# Editing a minibinder against ribosome-binding factor A

The target is bacterial ribosome-binding factor A, a protein that helps the small ribosomal subunit mature.

Target sequence: MPERNAERTNRVAELIREFAAKFLARVDNHTSLITVTSASASPDLKRATIFITVMPEEKEEAVLKFVRRQRSELRGVLKKSMGIKTTPFVDFAIDKGEKNRQKIDELLRNG

Starting binder, a helical design of 71 residues: SNKEFIKEMLEYVEKLMNEGEDSEEAKELLKMIKELQKMLENDVEEDDEDFMDLLDDAEDKLFELMEKLEQ

Modelled complex:
């Protein structure tokens, strides 16, 4: 029983990641590189978080403001596309783990 | 549409408050949602900058409330 709930939540999160990446590719103005790295969903599927990285780093604040403006439209796309009874409210956050990995890789190339 | 999205936020917050949620976050979110609905009733365009700023703020408050409740 708990494993089936976790499997469902993981499937929903993976679908959200895929649709969010496609959505952002369509609305992005290409002033920075925005990558959707993962998503998570709460067990009750009321809330989901879409994790992104932004290059260059100094564009993070502008991108966060941009994607925050897109949340209601993205949820509408998810509701229409996923066919699930309860569509989560979606938010965006910086993927700190991947951000740190990318920064280390950049330093190693330069150094 | 934003009208449907705002209704869904209202339903979520009203359900929480009917179940006993009385935090300042919930009260502030409800006020923002009611103001958004009033703006739409008064024919404010959905691309109006003040409307979209308030919608952003309401969504931020919604996630703040949800994070608090998950702790």
């Amino acid at each position: 029983m708990p494993e089936r709930n976790a499997e469902r939540t993981n499937r929903v999160a993976e679908l959200i990641r895929e649709f969010a990446a496609k959505f952002l590719a369509r609305v992005d103005n290409h002033t920075s590189l925005i990558t959707v790295t993962s998503a998570s969903a709460s067990p009750d599927l009321k809330r989901a978080t879409i994790f992104i990285t932004v290059m260059p780093e100094e564009k993070e604040e502008a991108v966060l403001k941009f994607v925050r403006r897109q949340r209601s439209e993205l949820r509408g796309v998810l509701k229409k596309s996923m066919g699930i009874k309860t569509t989560p409210f979606v938010d965006f956050a910086i993927d700190k783990g991947e951000k740190n990995r990318q920064k280390i890789d950049e330093l190693l190339r330069n150094g | 549409s934003n009208k449907e999205f705002i209704k869904e936020m209202l339903e979520y917050v009203e359900k929480l408050m009917n179940e006993g949620e009385d935090s300042e976050e919930a009260k502030e979110l409800l006020k923002m949602i009611k103001e958004l609905q009033k703006m739409l009733e008064n024919d404010v365009e959905e691309d109006d900058e003040d409307f979209m700023d308030l919608l952003d703020d309401a969504e931020d408050k919604l996630f703040e409330l949800m994070e608090k409740l998950e702790q």

The target's site is rich in positive charge. Its helical part presents Arg68, Arg69, Arg71, Ser72, Arg75 and Lys79, its strands supply Arg47, Phe89, Val90 and Asp91, and a loop adds Lys46. The binder meets it with helices 1 and 3. All structures and effects here come from comparing computed models, and none is measured.

## Round 1: E59Q and M66W

Assume E59Q and M66W are introduced. Is binding predicted to drop? Yes, it is, so the starting design remains the running best.

In binder helix 3, Gln59 still touches target Arg71 but loses the glutamate's salt bridge. Trp66 adds target Phe89 to the methionine's contacts with Lys46 and Arg47, while binder Tyr12 loses Phe89. Either the missing charge or the bulky ring could be responsible.

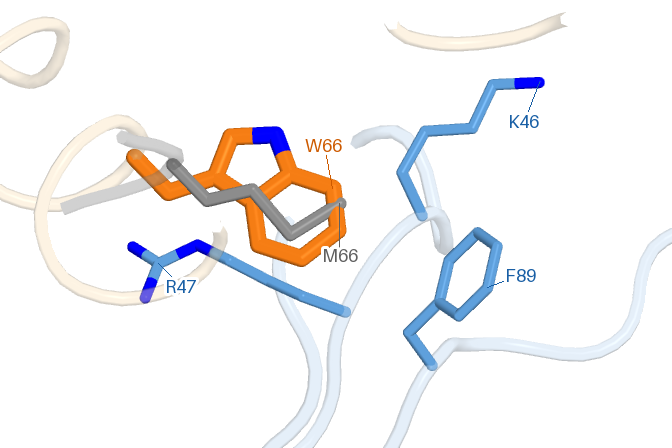
M66W beside target Lys46, Arg47 and Phe89, with the old side chain gray, the new one orange and target residues blue. Dashes in these pictures mark polar contacts in a single prediction; some don't hold up in repeat predictions, and the text doesn't count them.

## Round 2: F5D, E8D and E67D

Before we order F5D, E8D and E67D, do they hurt predicted binding? No, they help, and all three enter the running best.

In binder helix 1, Phe5 lies against target Ser72, Arg75 and Phe89. Asp5 gives up Phe89 but hydrogen-bonds to Ser72 and forms a salt bridge with Arg75. Asp8 keeps the glutamate's bridges to Arg75 and Lys79 and now nestles against Arg75 and Phe89. Binder Asp67 preserves the bridge to target Arg47. Short acids appear to suit this basic surface, though no single edit can take the credit.

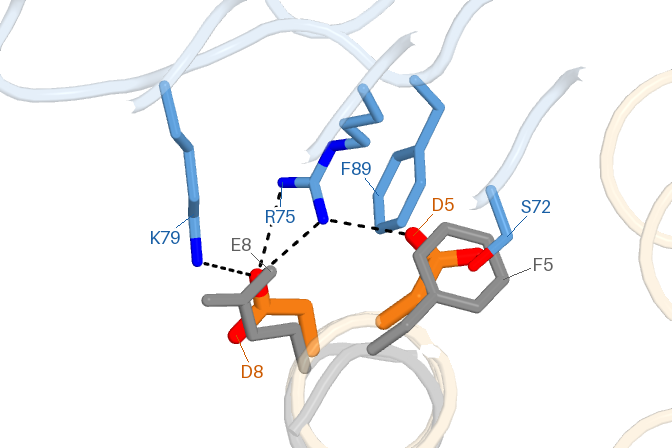
F5D and E8D with target Ser72, Arg75, Lys79 and Phe89.

## Round 3: D60M and M66E

Would you expect D60M and M66E to loosen the binder's hold? Yes, the predicted loss is large, and both are discarded.

The model cannot place this binder reliably, so only the old contacts guide us. Binder Asp60 pairs with target Arg71, which methionine cannot do. Binder Met66 covers target Lys46, Arg47 and Phe89, where a partly buried charge may be costly.

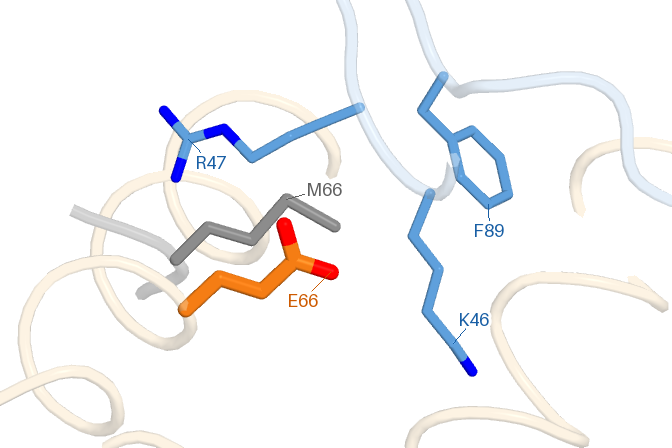
M66E with target Lys46, Arg47 and Phe89.

## Round 4: D56N and M66F

Are D56N and M66F worth making? Probably, since a gain in binding is predicted. Both join the running best.

Binder Asn56 trades the aspartate's salt bridge with target Arg69 for packing, keeps its backbone hydrogen bond with Arg71, and adds another hydrogen bond to that residue. Phe66 touches the same three residues as methionine, perhaps more snugly. Binder Tyr12, Leu55 and Glu70 also settle against target Lys46, Ser72 and Arg47, respectively.

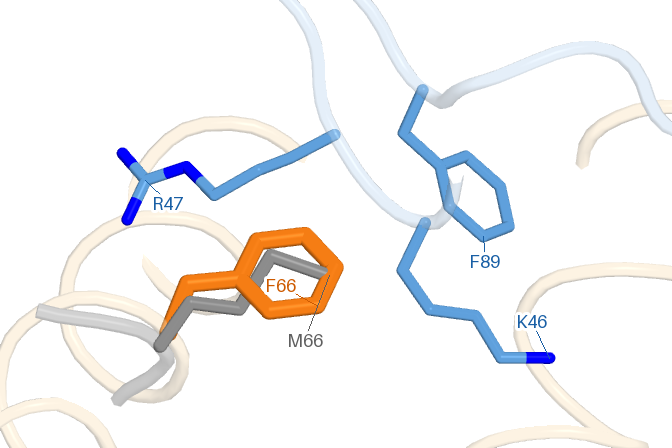
M66F with target Lys46, Arg47 and Phe89.

## Round 5: M9R, F63L and F66L

What happens to binding with M9R, F63L and F66L? It is predicted to fall, so the running best stands.

Binder Arg9 retains the methionine's contact with target Phe89 but brings positive charge near Arg75. Leu63 loses target Val90, and Leu66 leaves Arg47 and only grazes Lys46 and Phe89. Repulsion and thinner packing plausibly outweigh new polar contacts elsewhere.

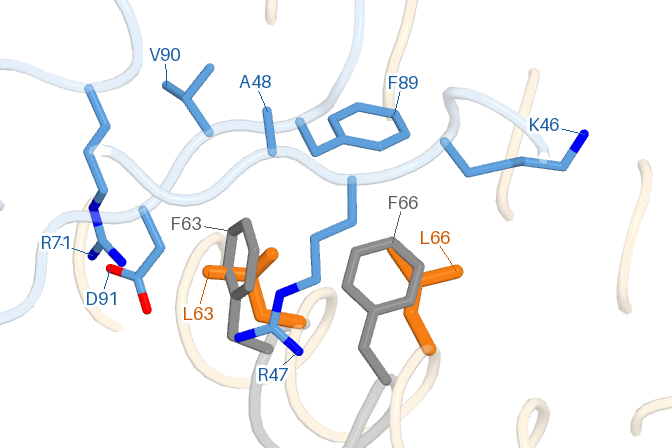
F63L and F66L among target residues including Lys46, Arg47, Phe89 and Val90.

## Round 6: N2K and E59G

Do N2K and E59G raise affinity? No, predicted affinity is about unchanged, and neither is kept.

Binder position 2 loses its hydrogen bond to target Ser72, and Gly59 scarcely reaches Arg71. Both contacts seem dispensable. In the running best, Glu59 only leans on Arg71, without its original salt bridge.

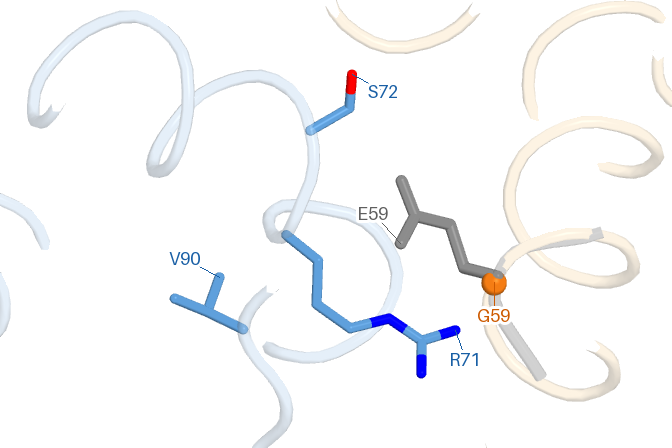
E59G near target Arg71, Ser72 and Val90.

## Round 7: K7A and E64I

Suppose we introduce K7A and E64I. Is binding predicted to drop? No, it stays roughly level, and the running best is unchanged.

Neither binder position makes lasting contact with the target, before or after. Binder Tyr12 slips off target Lys46 at no apparent cost.

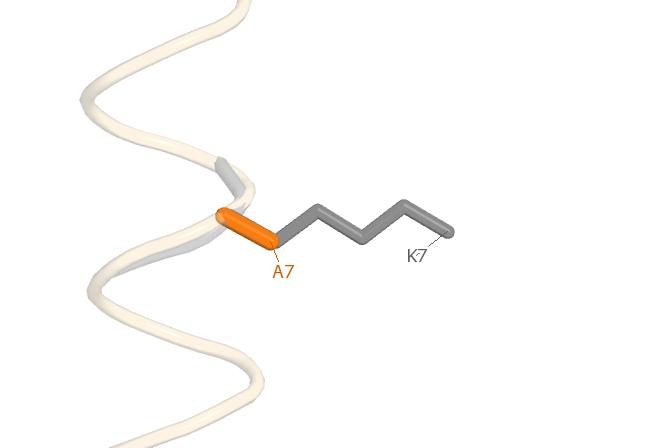
K7A, with no target residue close enough to draw.

## Round 8: D8S, F63W and E70D

Would ordering D8S, F63W and E70D hurt us? Yes, predicted binding suffers badly, and we keep none.

Binder Ser8 hydrogen-bonds to target Arg75 but forfeits both salt bridges. Trp63 adds contact with target Ala48 and a hydrogen bond to the Val90 backbone. Meanwhile, binder Phe66 loses Lys46 and Asp67 loses its bridge to Arg47. Asp70 still pairs with Arg47 but no longer rests on it. A larger ring making more contacts does not rescue this combination.

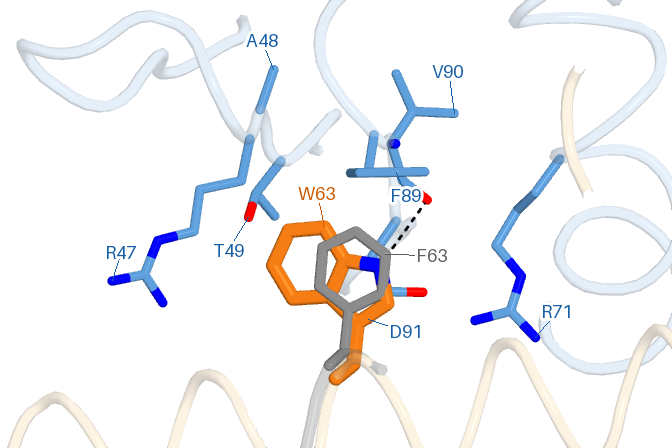
F63W among target residues including Arg47, Ala48, Phe89 and Val90.

## Round 9: M52A and E59K

Should M52A and E59K loosen the hold? No, the modelled hold is much the same, and neither carries forward.

Binder position 52 merely brushes target Arg69 in either form. Lys59 stays against target Arg71 and adds Ser72. Even reversed charge is tolerated here, perhaps because lysine's flexible tip can turn away.

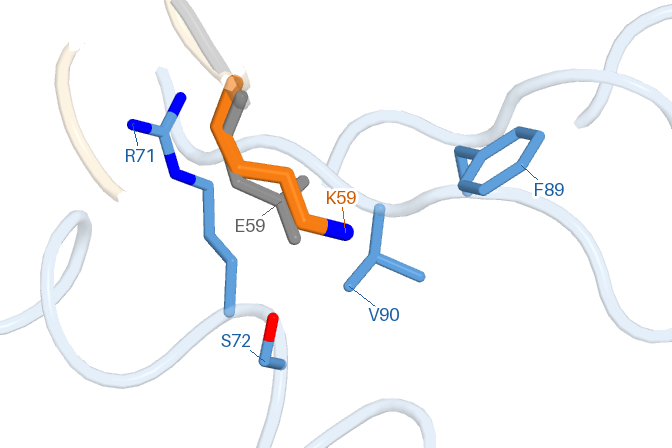
E59K with target Arg71, Ser72, Phe89 and Val90.

## Round 10: N2P, N56D and F66M

Are N2P, N56D and F66M worth trying? Probably not, as binding is predicted to fall. The running best stays.

Binder Pro2 drops the hydrogen bond to target Ser72, and the other edits undo round 4. Asp56 gains salt bridges to target Arg68 and Arg69 but loses a hydrogen bond to Arg71, while Met66 misses Phe89. The supporting contacts gained in round 4 vanish too. Extra salt bridges apparently do not make up for these losses.

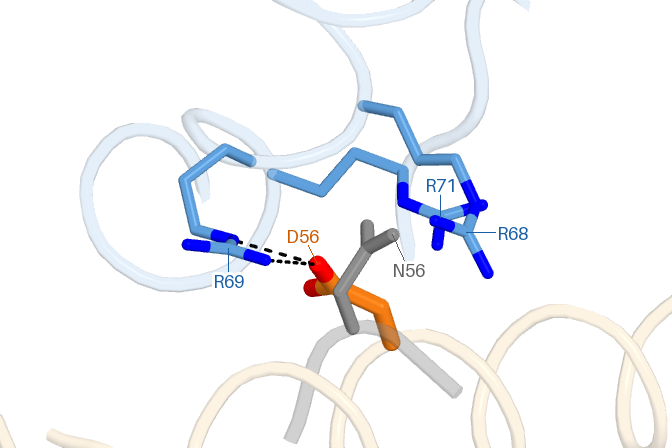
N56D with target Arg68, Arg69 and Arg71.

## Round 11: N2K, I33V and E35K

Where does binding go with N2K, I33V and E35K? It is predicted to stay put, and so does the running best.

Binder Lys2 again gives up the hydrogen bond to target Ser72. Positions 33 and 35 sit in binder helix 2 and make no sustained target contact with either side chain.

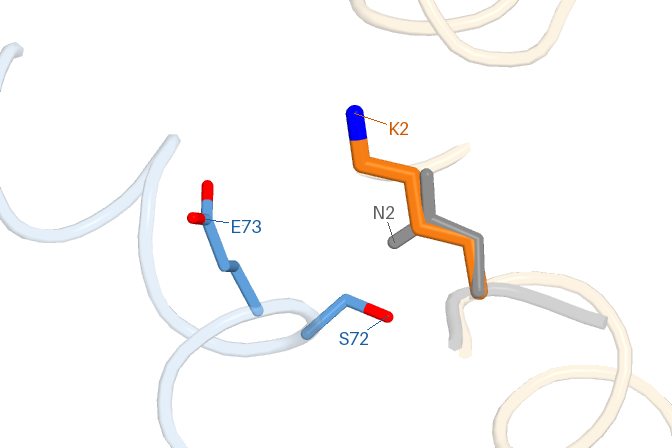
N2K beside target Ser72 and Glu73.

## Round 12: D8N, L55M and N56Y

Do D8N, L55M and N56Y improve affinity? No, predicted affinity falls sharply, and all are set aside.

Binder Asn8 is close to aspartate in shape but uncharged, and it loses target Arg75 and Lys79. Met55 leaves target Ser72, and Tyr56 lacks the additional hydrogen bond to Arg71. Binder Asp53 also loses its bridge to Arg69, so the blame may be shared.

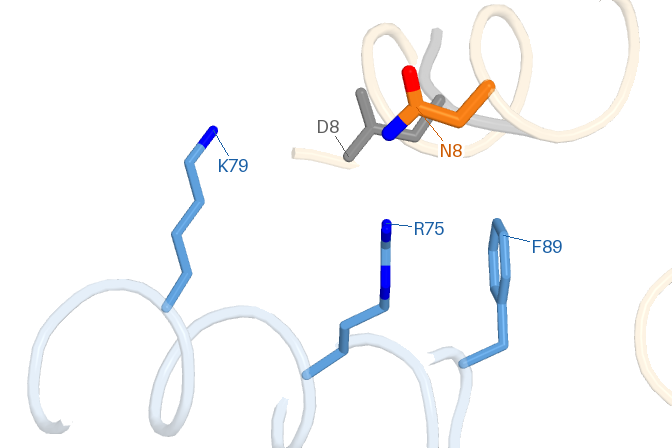
D8N with target Arg75, Lys79 and Phe89.

## Round 13: E4Q, D60E and L62M

Assume we make E4Q, D60E and L62M. Is binding predicted to drop? Yes, steeply, so none is retained.

Binder Gln4 loses the salt bridge to target Lys79. The longer Glu60 bridges Arg68 as well as Arg71, and Met62, like leucine, rests on Phe89. Binder Tyr12 and Phe66 lose target Lys46, and Leu55 loses Ser72. The missing charge or a shifted fit could contribute.

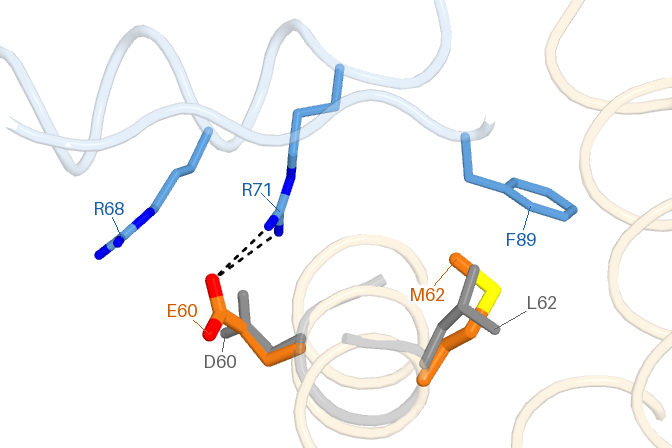
D60E and L62M with target Arg68, Arg71 and Phe89.

## Round 14: N2K, E59D and L62M

If we order N2K, E59D and L62M, does binding suffer? No, the prediction is essentially neutral, and the running best remains.

Binder Lys2 only skims target Ser72 and Glu73, while Asp59 keeps contact with Arg71 and Met62 with Phe89. Since L62M is tolerated here, suspicion for round 13 shifts toward E4Q or D60E.

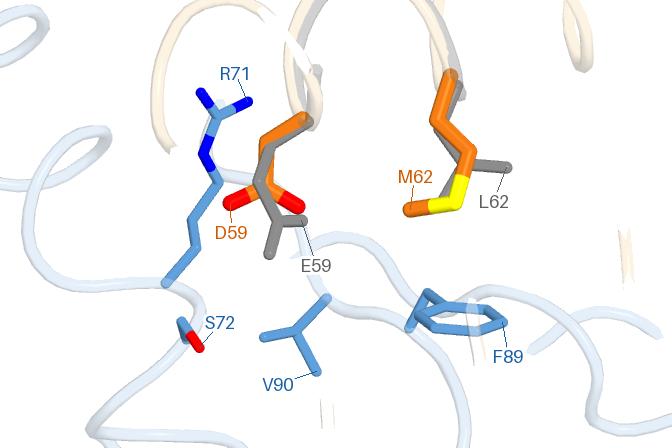
E59D and L62M with target Arg71, Ser72, Phe89 and Val90.

## Round 15: N2H and D53N

Would you expect N2H and D53N to loosen the hold? No, it is predicted to be about the same, and neither is adopted.

Binder His2 preserves the hydrogen bond to target Ser72 and packs against Ser72 and Glu73. Asn53 replaces the salt bridge to target Arg69 with a hydrogen bond, which may be enough there.

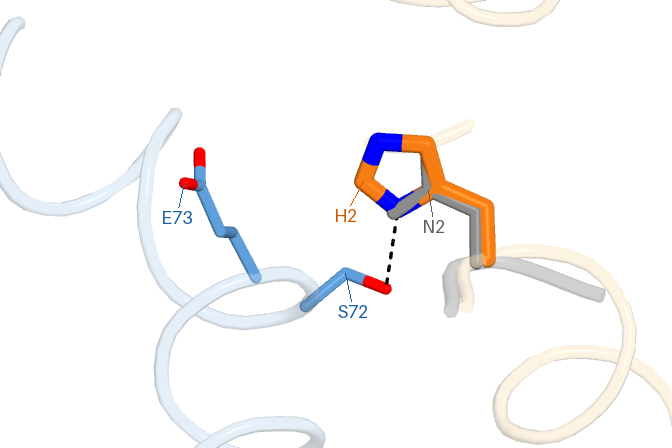
N2H beside target Ser72 and Glu73.

## Round 16: D8N and E70M

Are D8N and E70M worth making? Probably not, because a large fall in binding is predicted. Both are dropped.

Binder Asn8 hydrogen-bonds to target Arg75 and still touches Phe89, but its bridges to Arg75 and Lys79 are gone. Met70 lies on target Arg47 without pairing with its charge. Every variant that neutralizes Asp8 fares much worse, which suggests its charge matters, though it is never edited alone.

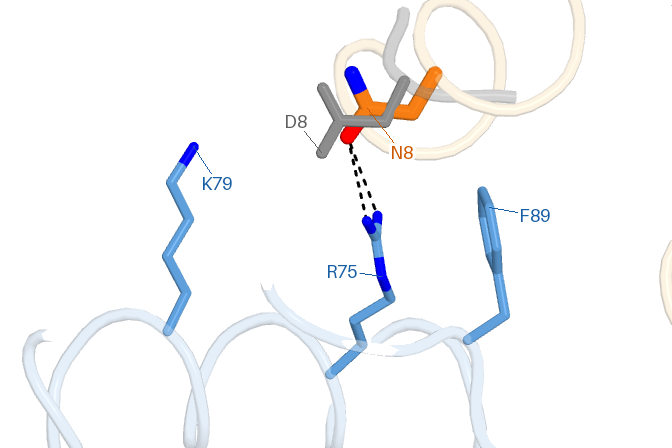
D8N beside target Arg75, Lys79 and Phe89.

## What this target wants

The best design overall comes from round 4 and carries F5D, E8D, D56N, M66F and E67D. Its interface is modelled with confidence, and its predicted binding is far better than the starting design's.

Final sequence: SNKEDIKDMLEYVEKLMNEGEDSEEAKELLKMIKELQKMLENDVEEDDEDFMDLLNDAEDKLFELFDKLEQ

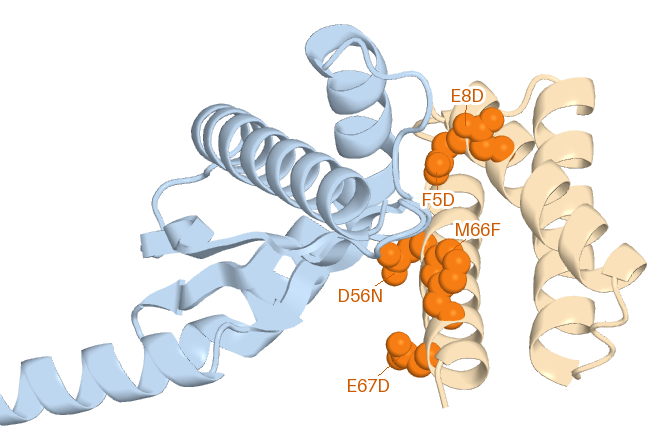
The final complex, with the target pale blue, the binder pale orange and side chains that differ from the start as orange spheres.

The predictions favor acids on binder helix 1, with Glu4, Asp5 and especially Asp8 facing target Arg75 and Lys79. On helix 3, they favor Asp60 and neutral Asn56 at target Arg71, and Asp67 and Glu70 at Arg47. Around target Phe89, they favor a hydrophobic patch of binder Met9, Leu62 or Met62, Phe63 and Phe66. Binder positions 2, 52, 53 and 59 look more forgiving.

The predictions argue against neutralizing the acids at binder positions 4, 8, 60 and 70, placing positive charge at 9 or an acid at 66, and using leucine or tryptophan at 63 or 66. Because the edits come in groups, each of these preferences remains an inference.